# Tuning a minibinder against lumazine synthase

The starting design is a 77-residue minibinder with three helices. Helices 1 and 2 lie against a patch of helices and loops on the target, 6,7-dimethyl-8-ribityllumazine synthase. All structures and binding outcomes described here are computed, not measured.

Target sequence: MRIALVVARFYEDLAERLEAGARAVLAESGITDLETFDVPGAYELPMAAKLAAESGRYAAVVCLGAVIRGETSHYDYVCGEAARGIQTVQLETGVPCSFGVLTVDTLHQALARSGGDKRDSGRHAAEAVLALLAVKQRLATAG

Starting binder sequence: GLKEYIDYIDREIVRLRKEYRSPEAKRIMNRFFSELEDIDEKYAAPDLSEEEKEDYQREMERLFRRFLRKLERARRQ

Predicted structure:
């Protein structure tokens, strides 16, 4: 099973931390066939997820990035469009697309949620696609 | 004020992460980030009084001093 990671690297260090969290969860579940696509920022995540989902090459898409209110103009707009766009892609394509995007007020909040523990949004995003894939598998075998 | 102190803390975090790179220092920092978030959540109300803003800053100051002492102790190892 192959999973796409779509990573917004505007905040390169945070992106690396989130990616590590997501990869750790996927590896714990035995998933090592991953392909990563880099984009500049969170606004680009929905389109990259759409391209990956529509390609037919991936079972799921994990979207990763960060938007920090004090450092990003149009914070609410970028966060809203990213979340709405990623949700739209997964509902329209049937391919799970998780939202591992930090939407925070400060750098230390972003770091608290990318530290590799239970608060890590990269871990949560990977867990979310695994949960959805489990639902899909259960529904397919129940028939 | 409070906003300026929060900015100061974030600048110090950037500096300290470059200076302290050991596994123990990273664990201390991740714990510190989690405890800062706990304080942020305690004071998450949209219209804090001036007294609440002062309490918020004092809690962060106490946490930051404790964190710096832990980092210094770890450096000796």
């Amino acid at each position: 099973m192959r999973i796409a990671l779509v990573v917004a690297r505007f905040y390169e260090d945070l992106a690396e931390r989130l990616e590590a969290g997501a990869r750790a969860v996927l590896a714990e579940s035995g998933i090592t066939d991953l392909e990563t696509f880099d984009v500049p920022g969170a606004y680009e995540l929905p389109m990259a997820a759409k391209l990956a989902a529509e390609s037919g090459r991936y079972a799921a898409v994990v979207c990763l990035g960060a938007v920090i209110r004090g450092e990003t103009s149009h914070y609410d707009y970028v966060c809203g469009e990213a979340a709405r766009g990623i949700q739209t892609v997964q509902l329209e394509t049937g391919v799970p697309c998780s939202f591992g995007v930090l939407t925070v007020d400060t750098l230390h909040q972003a770091l608290a949620r990318s530290g590799g523990d239970k608060r890590d949004s990269g871990r949560h995003a990977a867990e979310a696609v695994l949960a959805l894939l489990a639902v899909k598998q259960r529904l397919a075998t129940a028939g | 004020g409070l906003k300026e102190y929060i900015d100061y803390i974030d600048r110090e975090i950037v500096r300290l992460r470059k200076e302290y790179r050991s596994p123990e220092a990273k664990r201390i920092m991740n714990r510190f980030f989690s405890e800062l978030e706990d304080i942020d959540e305690k004071y998450a109300a949209p219209d804090l009084s001036e007294e609440e803003k002062e309490d918020y800053q004092r809690e962060m100051e106490r946490l930051f001093r404790r964190f710096l002492r832990k980092l210094e102790r770890a450096r000796r190892q």

Binder D10, I13, L36 and D40 surround target H108, while binder F33 rests against target L111 and A112. On one flank, binder E37 and D38 meet target arginines. On the other, binder R17 and N30 reach target D13 and R17, respectively.

Each candidate makes one or more substitutions in the running best, initially the starting design, and is compared with it.

## 1. D10H

Binder D10, in helix 1, touches target L107 and hydrogen-bonds to target H108 and the backbone of both residues. What happens with histidine in its place?

Prediction: The modelled interaction gets much weaker, and the candidate cannot be placed reliably on the target. Histidine probably cannot reproduce the hydrogen bonds of a compact carboxylate. D10 stays.

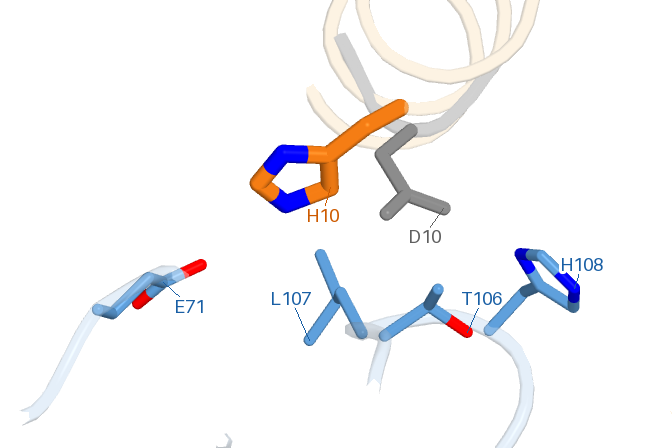
D10H is overlaid on the earlier design's pose, with the old side chain gray, the new one orange, and target E71, T106, L107 and H108 blue. In every panel, a dashed line is a polar contact in that particular model; some don't hold up in repeat predictions, and the text doesn't count them.

## 2. L36I

Binder L36, in helix 2, lies against target H108. How does its isomer isoleucine fare?

Prediction: Predicted binding is reduced, so L36 stays. I36 still meets target H108. Binder S34 gains a hydrogen bond to target R119, but binder E37 trades its salt bridge with that arginine for simple contact and packs less against target R113. Branching nearer the backbone may shift how the helix sits.

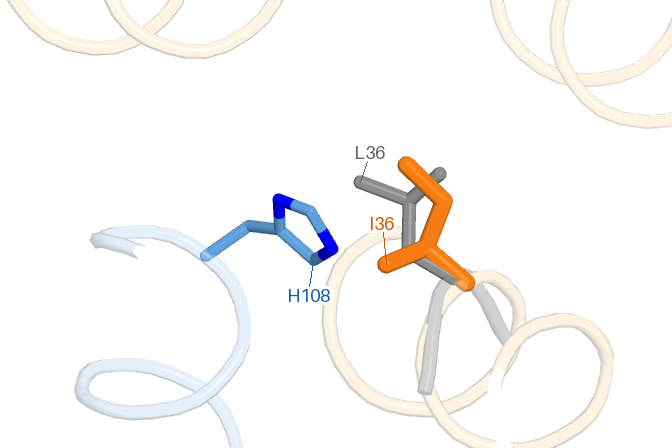
L36I is shown beside target H108.

## 3. E37Q/D40E

In helix 2, binder E37 touches target A112 and forms salt bridges with target R113 and R119, while binder D40 hydrogen-bonds to target H108 and Q109. What follows from neutralizing one and lengthening the other?

Prediction: The pair is expected to reduce affinity and is not kept. Q37 lacks the salt bridges, although binder E41 now pairs with target R119. E40 keeps the bond to target Q109 but loses the one to target H108. Either loss could matter, and this candidate cannot separate them.

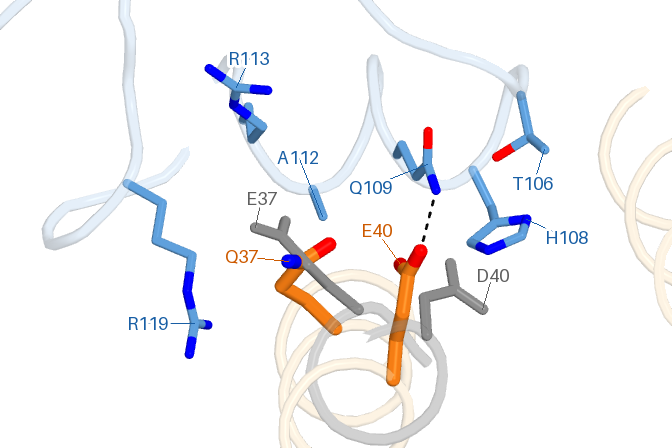
E37Q/D40E is shown with target H108, Q109, A112, R113 and R119.

## 4. S34A

Binder S34, in helix 2, hydrogen-bonds through its backbone to target R119. What does removing its hydroxyl do?

Prediction: The candidate is predicted to bind better and becomes the running best. A34 keeps the backbone bond, so the contacts do not explain the gain. Alanine's stronger preference for helices may contribute.

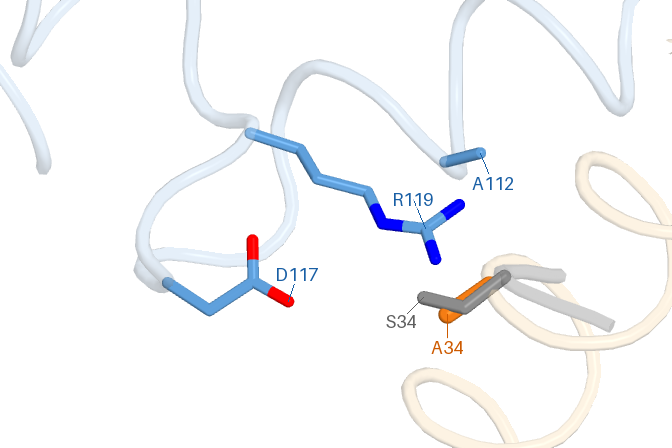
S34A appears near target A112, D117 and R119.

## 5. E37D

Binder E37 lies against target A112 and R113 and pairs with target R113 and R119. How does a shorter acid compare?

Prediction: The modelled interaction gets stronger, and E37D joins S34A in the running best. D37 retains the salt bridges and the contact with target A112, though it no longer nestles against target R113. A shorter side chain may give up less freedom when making the same charge pairs.

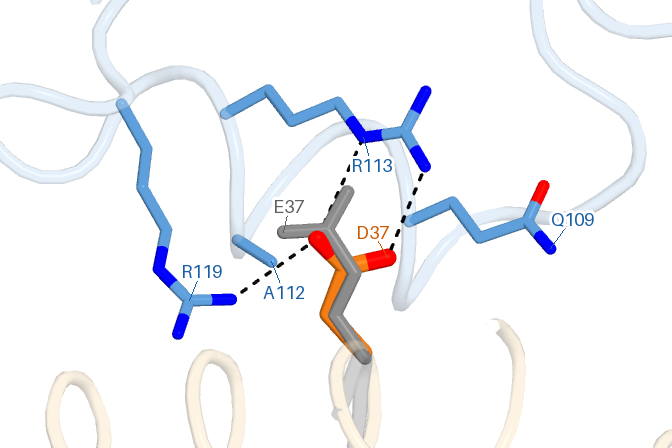
E37D is shown among target Q109, A112, R113 and R119.

## 6. R17M

Binder R17, in helix 1, forms a salt bridge with target D13 and touches target L111, but sits near the like charge of target R17. What is the effect of uncharged methionine?

Prediction: Predicted binding is essentially unchanged, and the running best keeps arginine. M17 still touches target L111, and losing the attraction may offset losing the repulsion. Elsewhere, binder I13 parts from target H108, and binder E41 loses a salt bridge with target R113.

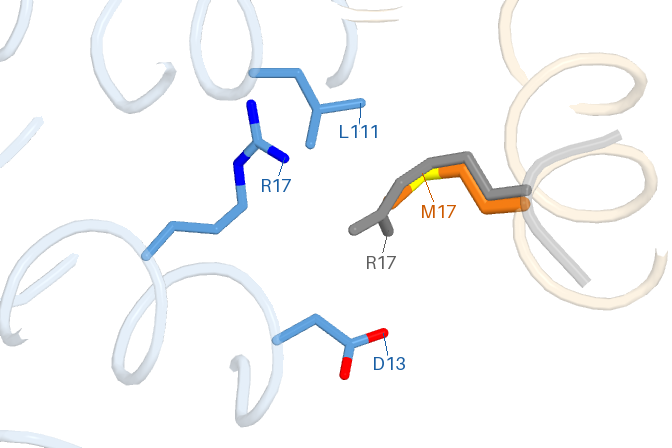
Binder substitution R17M is shown with target D13, R17 and L111.

## 7. D37P

Binder D37 touches target A112 and pairs with target R113 and R119. What does proline do here?

Prediction: The candidate is predicted to bind far worse and is set aside. No dependable bound arrangement emerges. Proline removes the charge and lacks the backbone NH that a helix uses, and both changes plausibly hurt.

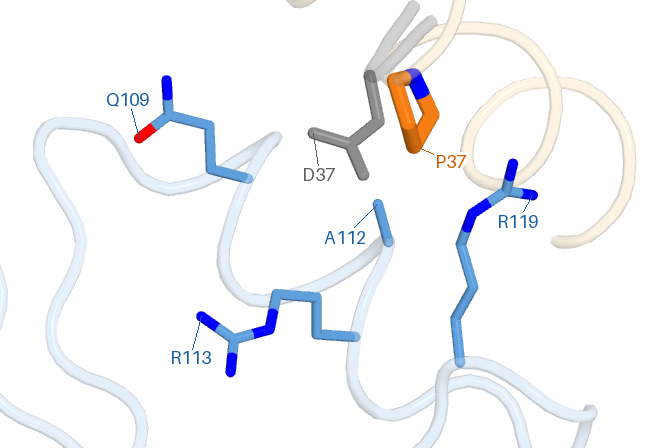
D37P appears with target Q109, A112, R113 and R119.

## 8. L63A/F67A

Binder L63 and F67, in helix 3, make no consistent contact with the target. What happens when both shrink to alanine?

Prediction: The pair is expected to enhance affinity and enters the running best alongside S34A/E37D. Neither alanine engages the target, and two links disappear: the backbone bond from binder A34 to target R119 and the salt bridge from binder E41 to target R113. The contacts leave the gain unexplained. The helices may settle differently, but neither substitution can be credited alone.

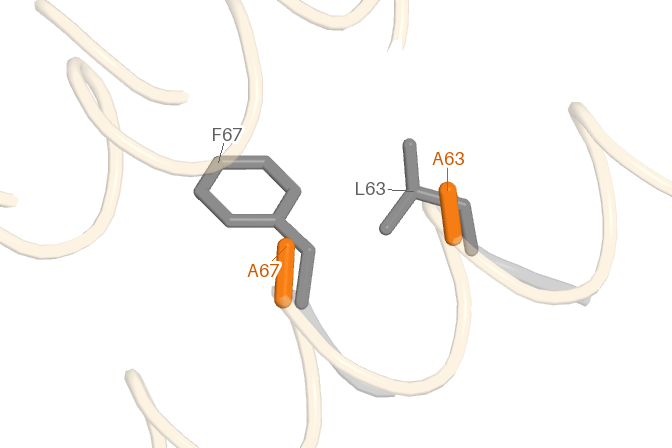
L63A/F67A is shown with no target residue close enough to draw.

## 9. M29L

Binder M29, in helix 2, has no lasting partner on the target. Does leucine change anything?

Prediction: The modelled interaction stays about as strong, and M29 is retained. L29 also finds no regular partner, consistent with a mild hydrophobic exchange outside the contact surface.

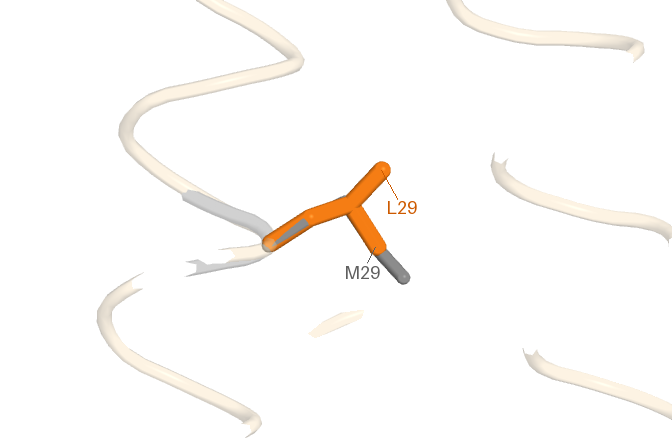
M29L appears without any nearby target residue.

## 10. I13M

Binder I13, in helix 1, rests against target H108. How does the longer, unbranched methionine compare?

Prediction: Predicted binding is sharply reduced, so I13 stays. M13 reaches both target H108 and L111, and binder A34 regains its backbone bond to target R119. Extra contacts need not mean a better fit: flexible methionine may fill this space less precisely than isoleucine.

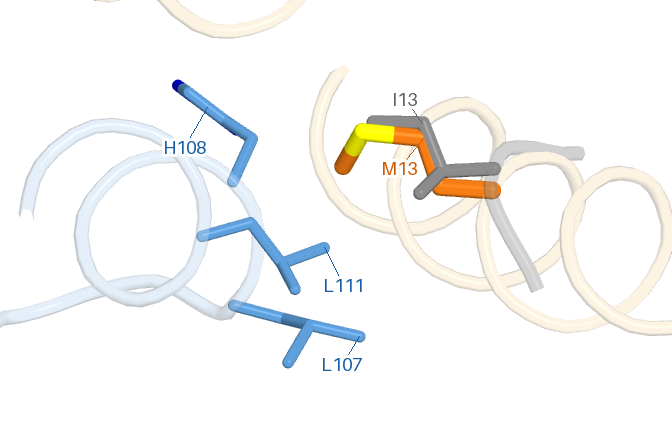
I13M is shown beside target L107, H108 and L111.

## 11. D40E

Binder D40 hydrogen-bonds to target H108 and Q109. What does lengthening it do without a second substitution?

Prediction: D40E is predicted to impair binding and is not kept. E40 touches and bonds to target Q109, but loses the bond to target H108 and approaches the negative charge of target D105. The extra methylene seems to carry the carboxylate out of position, which may also have contributed in candidate 3.

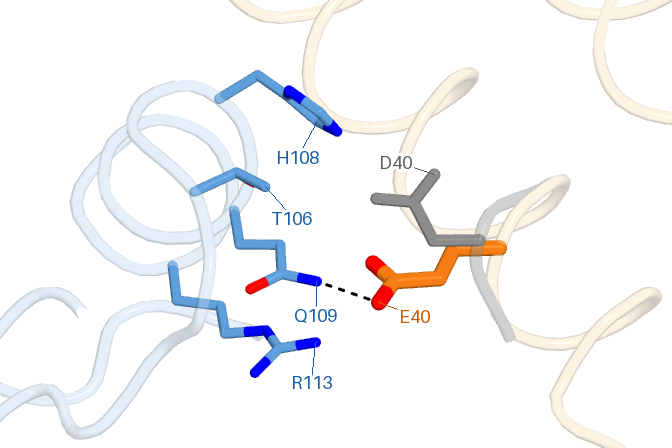
D40E appears with target T106, H108, Q109 and R113.

## 12. N30A

Binder N30, in helix 2, hydrogen-bonds to target R17. What follows from trimming it to alanine?

Prediction: Expected affinity is about the same, and N30 stays. A30 has no persistent target contact. The hydrogen bond may be worth little in competition with water, or alanine's helix preference may compensate for it.

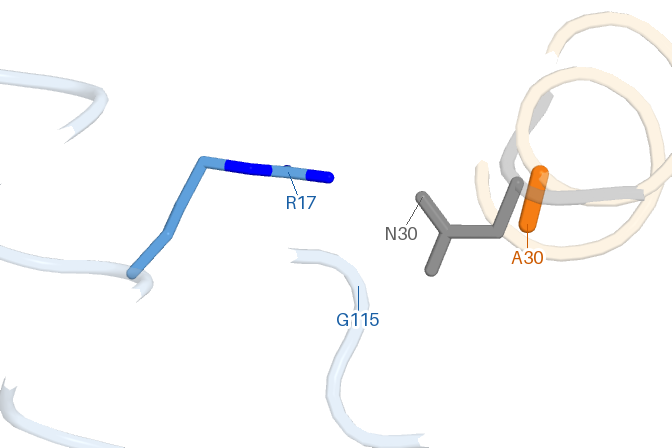
N30A is shown near target R17 and G115.

## 13. I13L

Binder I13 contacts target H108. How does leucine, equal in size but differently branched, fare?

Prediction: The modelled interaction gets weaker, so isoleucine remains. As with methionine, the new side chain touches target H108 and L111, and the backbone bond from binder A34 to target R119 returns. Hydrophobicity alone appears insufficient here, and isoleucine's branch near the backbone may supply the fit.

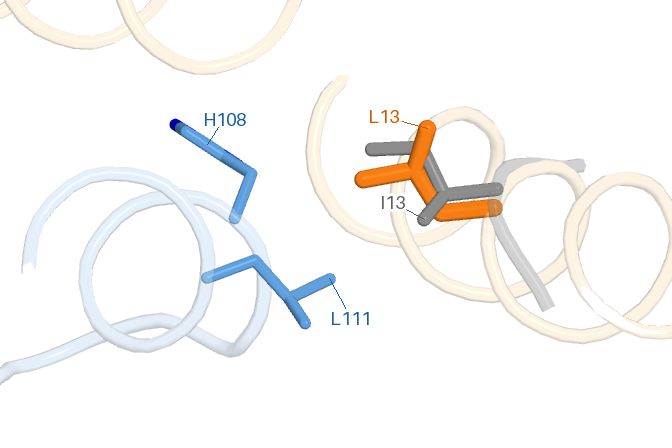
I13L appears beside target H108 and L111.

## 14. I6E

Binder I6, in helix 1, only grazes target T106 and H108. What does an acid do at this edge?

Prediction: This substitution is expected to reduce affinity and is dropped. E6 brushes only target T106, while binder A34 recovers its backbone bond to target R119. These small changes explain little. One possibility is that a charge beside the interface loses some hydration without gaining a partner.

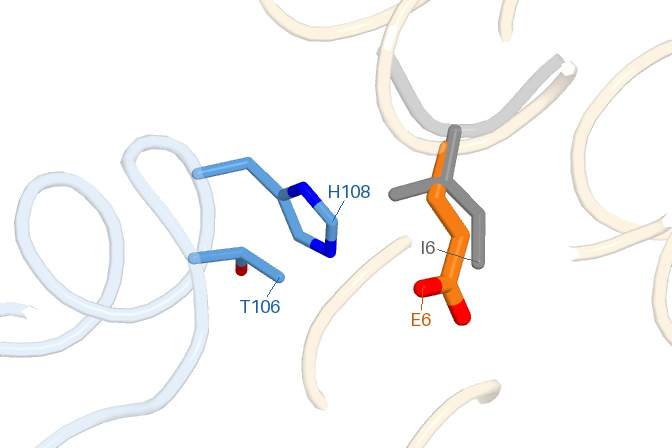
I6E is shown with target T106 and H108.

## 15. F33Y/L36Y

In helix 2, binder F33 covers target L111 and A112, and binder L36 meets target H108. What happens when both become tyrosine?

Prediction: The candidate is predicted to bind much worse, and neither substitution is kept. The tyrosines retain those partners, while binder D38 switches its salt bridge from target R119 to target K118. Added bulk or poorly satisfied hydroxyls may disturb the fit, but each tyrosine's share is unknown.

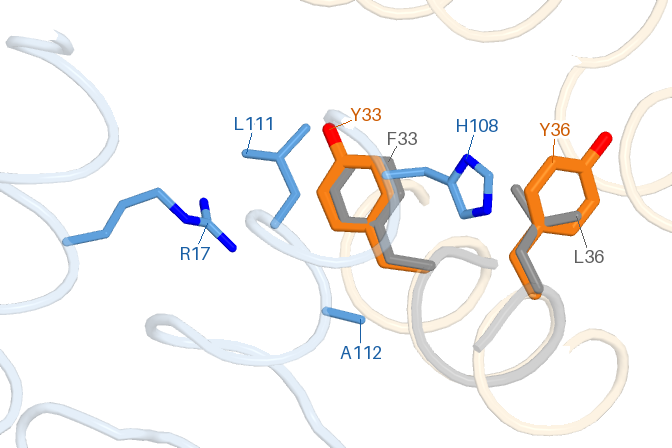
F33Y/L36Y appears with target R17, H108, L111 and A112.

## 16. F33M

Binder F33 lays its ring against target L111 and A112. How does a flexible hydrophobic chain compare?

Prediction: Predicted binding is greatly reduced, so F33 stays. M33 touches the same residues, but binder N30 loses its bond to target R17. Since N30A removes that bond with little effect, the missing broad, rigid ring is the likelier cause.

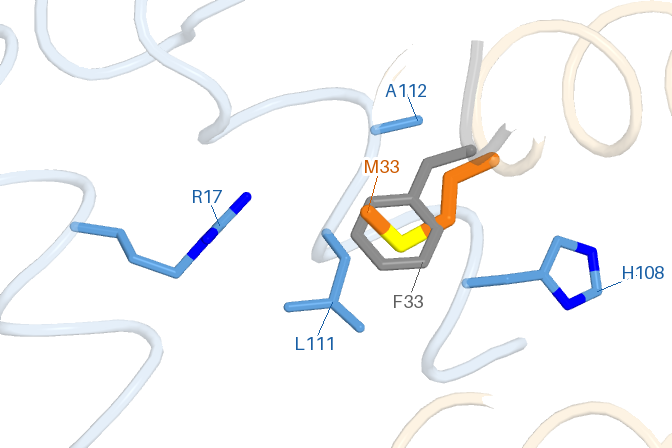
F33M is shown among target R17, H108, L111 and A112.

## 17. F33L

What if branched leucine replaces binder F33 against target L111 and A112?

Prediction: F33L is predicted to impair binding, though less than F33M, and is not kept. L33 retains both partners and adds target H108, while binder N30 again loses its bond to target R17. Leucine may mimic the ring better than methionine does without matching its flat surface.

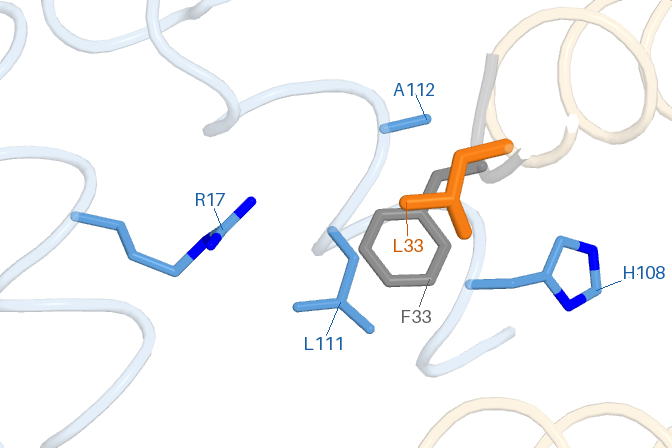
F33L appears beside target R17, H108, L111 and A112.

## 18. I13W

Binder I13 sits against target H108. What does the large indole of tryptophan do there?

Prediction: The modelled interaction gets far weaker, and the binder's placement becomes uncertain. The ring is probably too large for a space that also disfavors methionine and leucine. I13 stays.

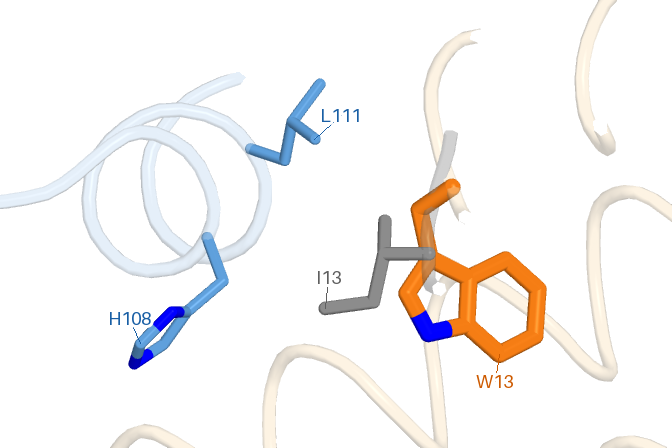
I13W is shown with target H108 and L111.

## 19. D37P

Binder D37 still touches target A112 and pairs with target R113 and R119. How does proline fare now that the running best carries L63A/F67A?

Prediction: Predicted binding is again greatly reduced, and D37 stays. This time a bound arrangement emerges, with P37 touching target A112 and R119 but making no salt bridges. Binder R17 parts from target L111, binder F33 from target A112, and binder D40 loses its bond to target Q109. Such widespread losses suggest helix distortion on top of the missing charge.

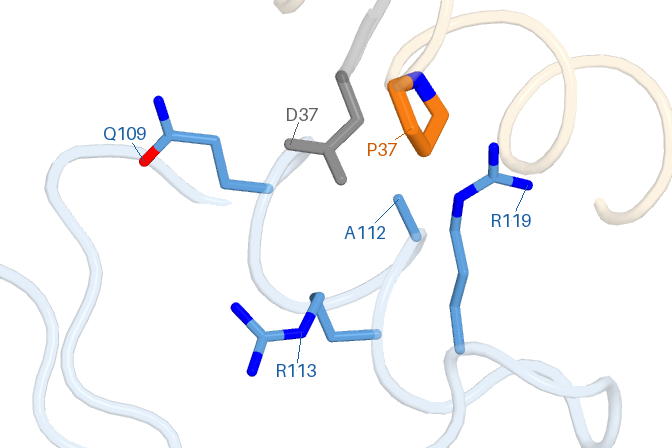
D37P is shown near target Q109, A112, R113 and R119.

## The resulting design

The best design overall carries S34A/E37D/L63A/F67A. It is predicted to bind far better than the starting design, and its interface is modelled with confidence.

Final binder sequence: GLKEYIDYIDREIVRLRKEYRSPEAKRIMNRFFAELDDIDEKYAAPDLSEEEKEDYQREMERAFRRALRKLERARRQ

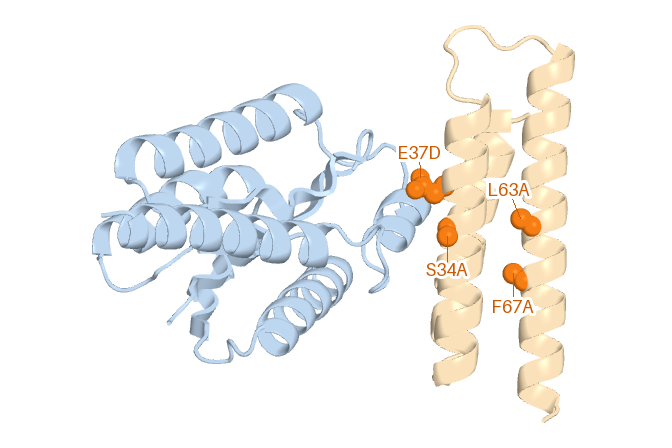
The whole final complex shows the target in pale blue and the binder in pale orange, with side chains that differ from the start as orange spheres.

## What this target wants from a binder

The predictions favor a closely fitted surround for target H108. Aspartates at binder positions 10 and 40 supply hydrogen bonds, while isoleucine at 13 and leucine at 36 supply nonpolar contact. Next to them, phenylalanine at binder position 33 covers target L111 and A112. Shape appears to matter, since even exchanging leucine and isoleucine reduces predicted binding.

Facing target R113 and R119, the predictions favor aspartate over glutamate at binder position 37. Binder D38 adds a salt bridge to target R119, though its contribution is untested. Alanine is favored at binder position 34, where it ends up against target R119, and jointly at 63 and 67, away from the target. Binder positions 17, 29 and 30 each tolerate the one replacement tried.

The predictions argue against histidine at binder position 10, proline at 37, glutamate at 6 or 40, paired tyrosines at 33 and 36, a reshaped or larger side chain at 13, and loss of the ring at 33. They favor preserving the fit of the central side chains over simply adding contacts.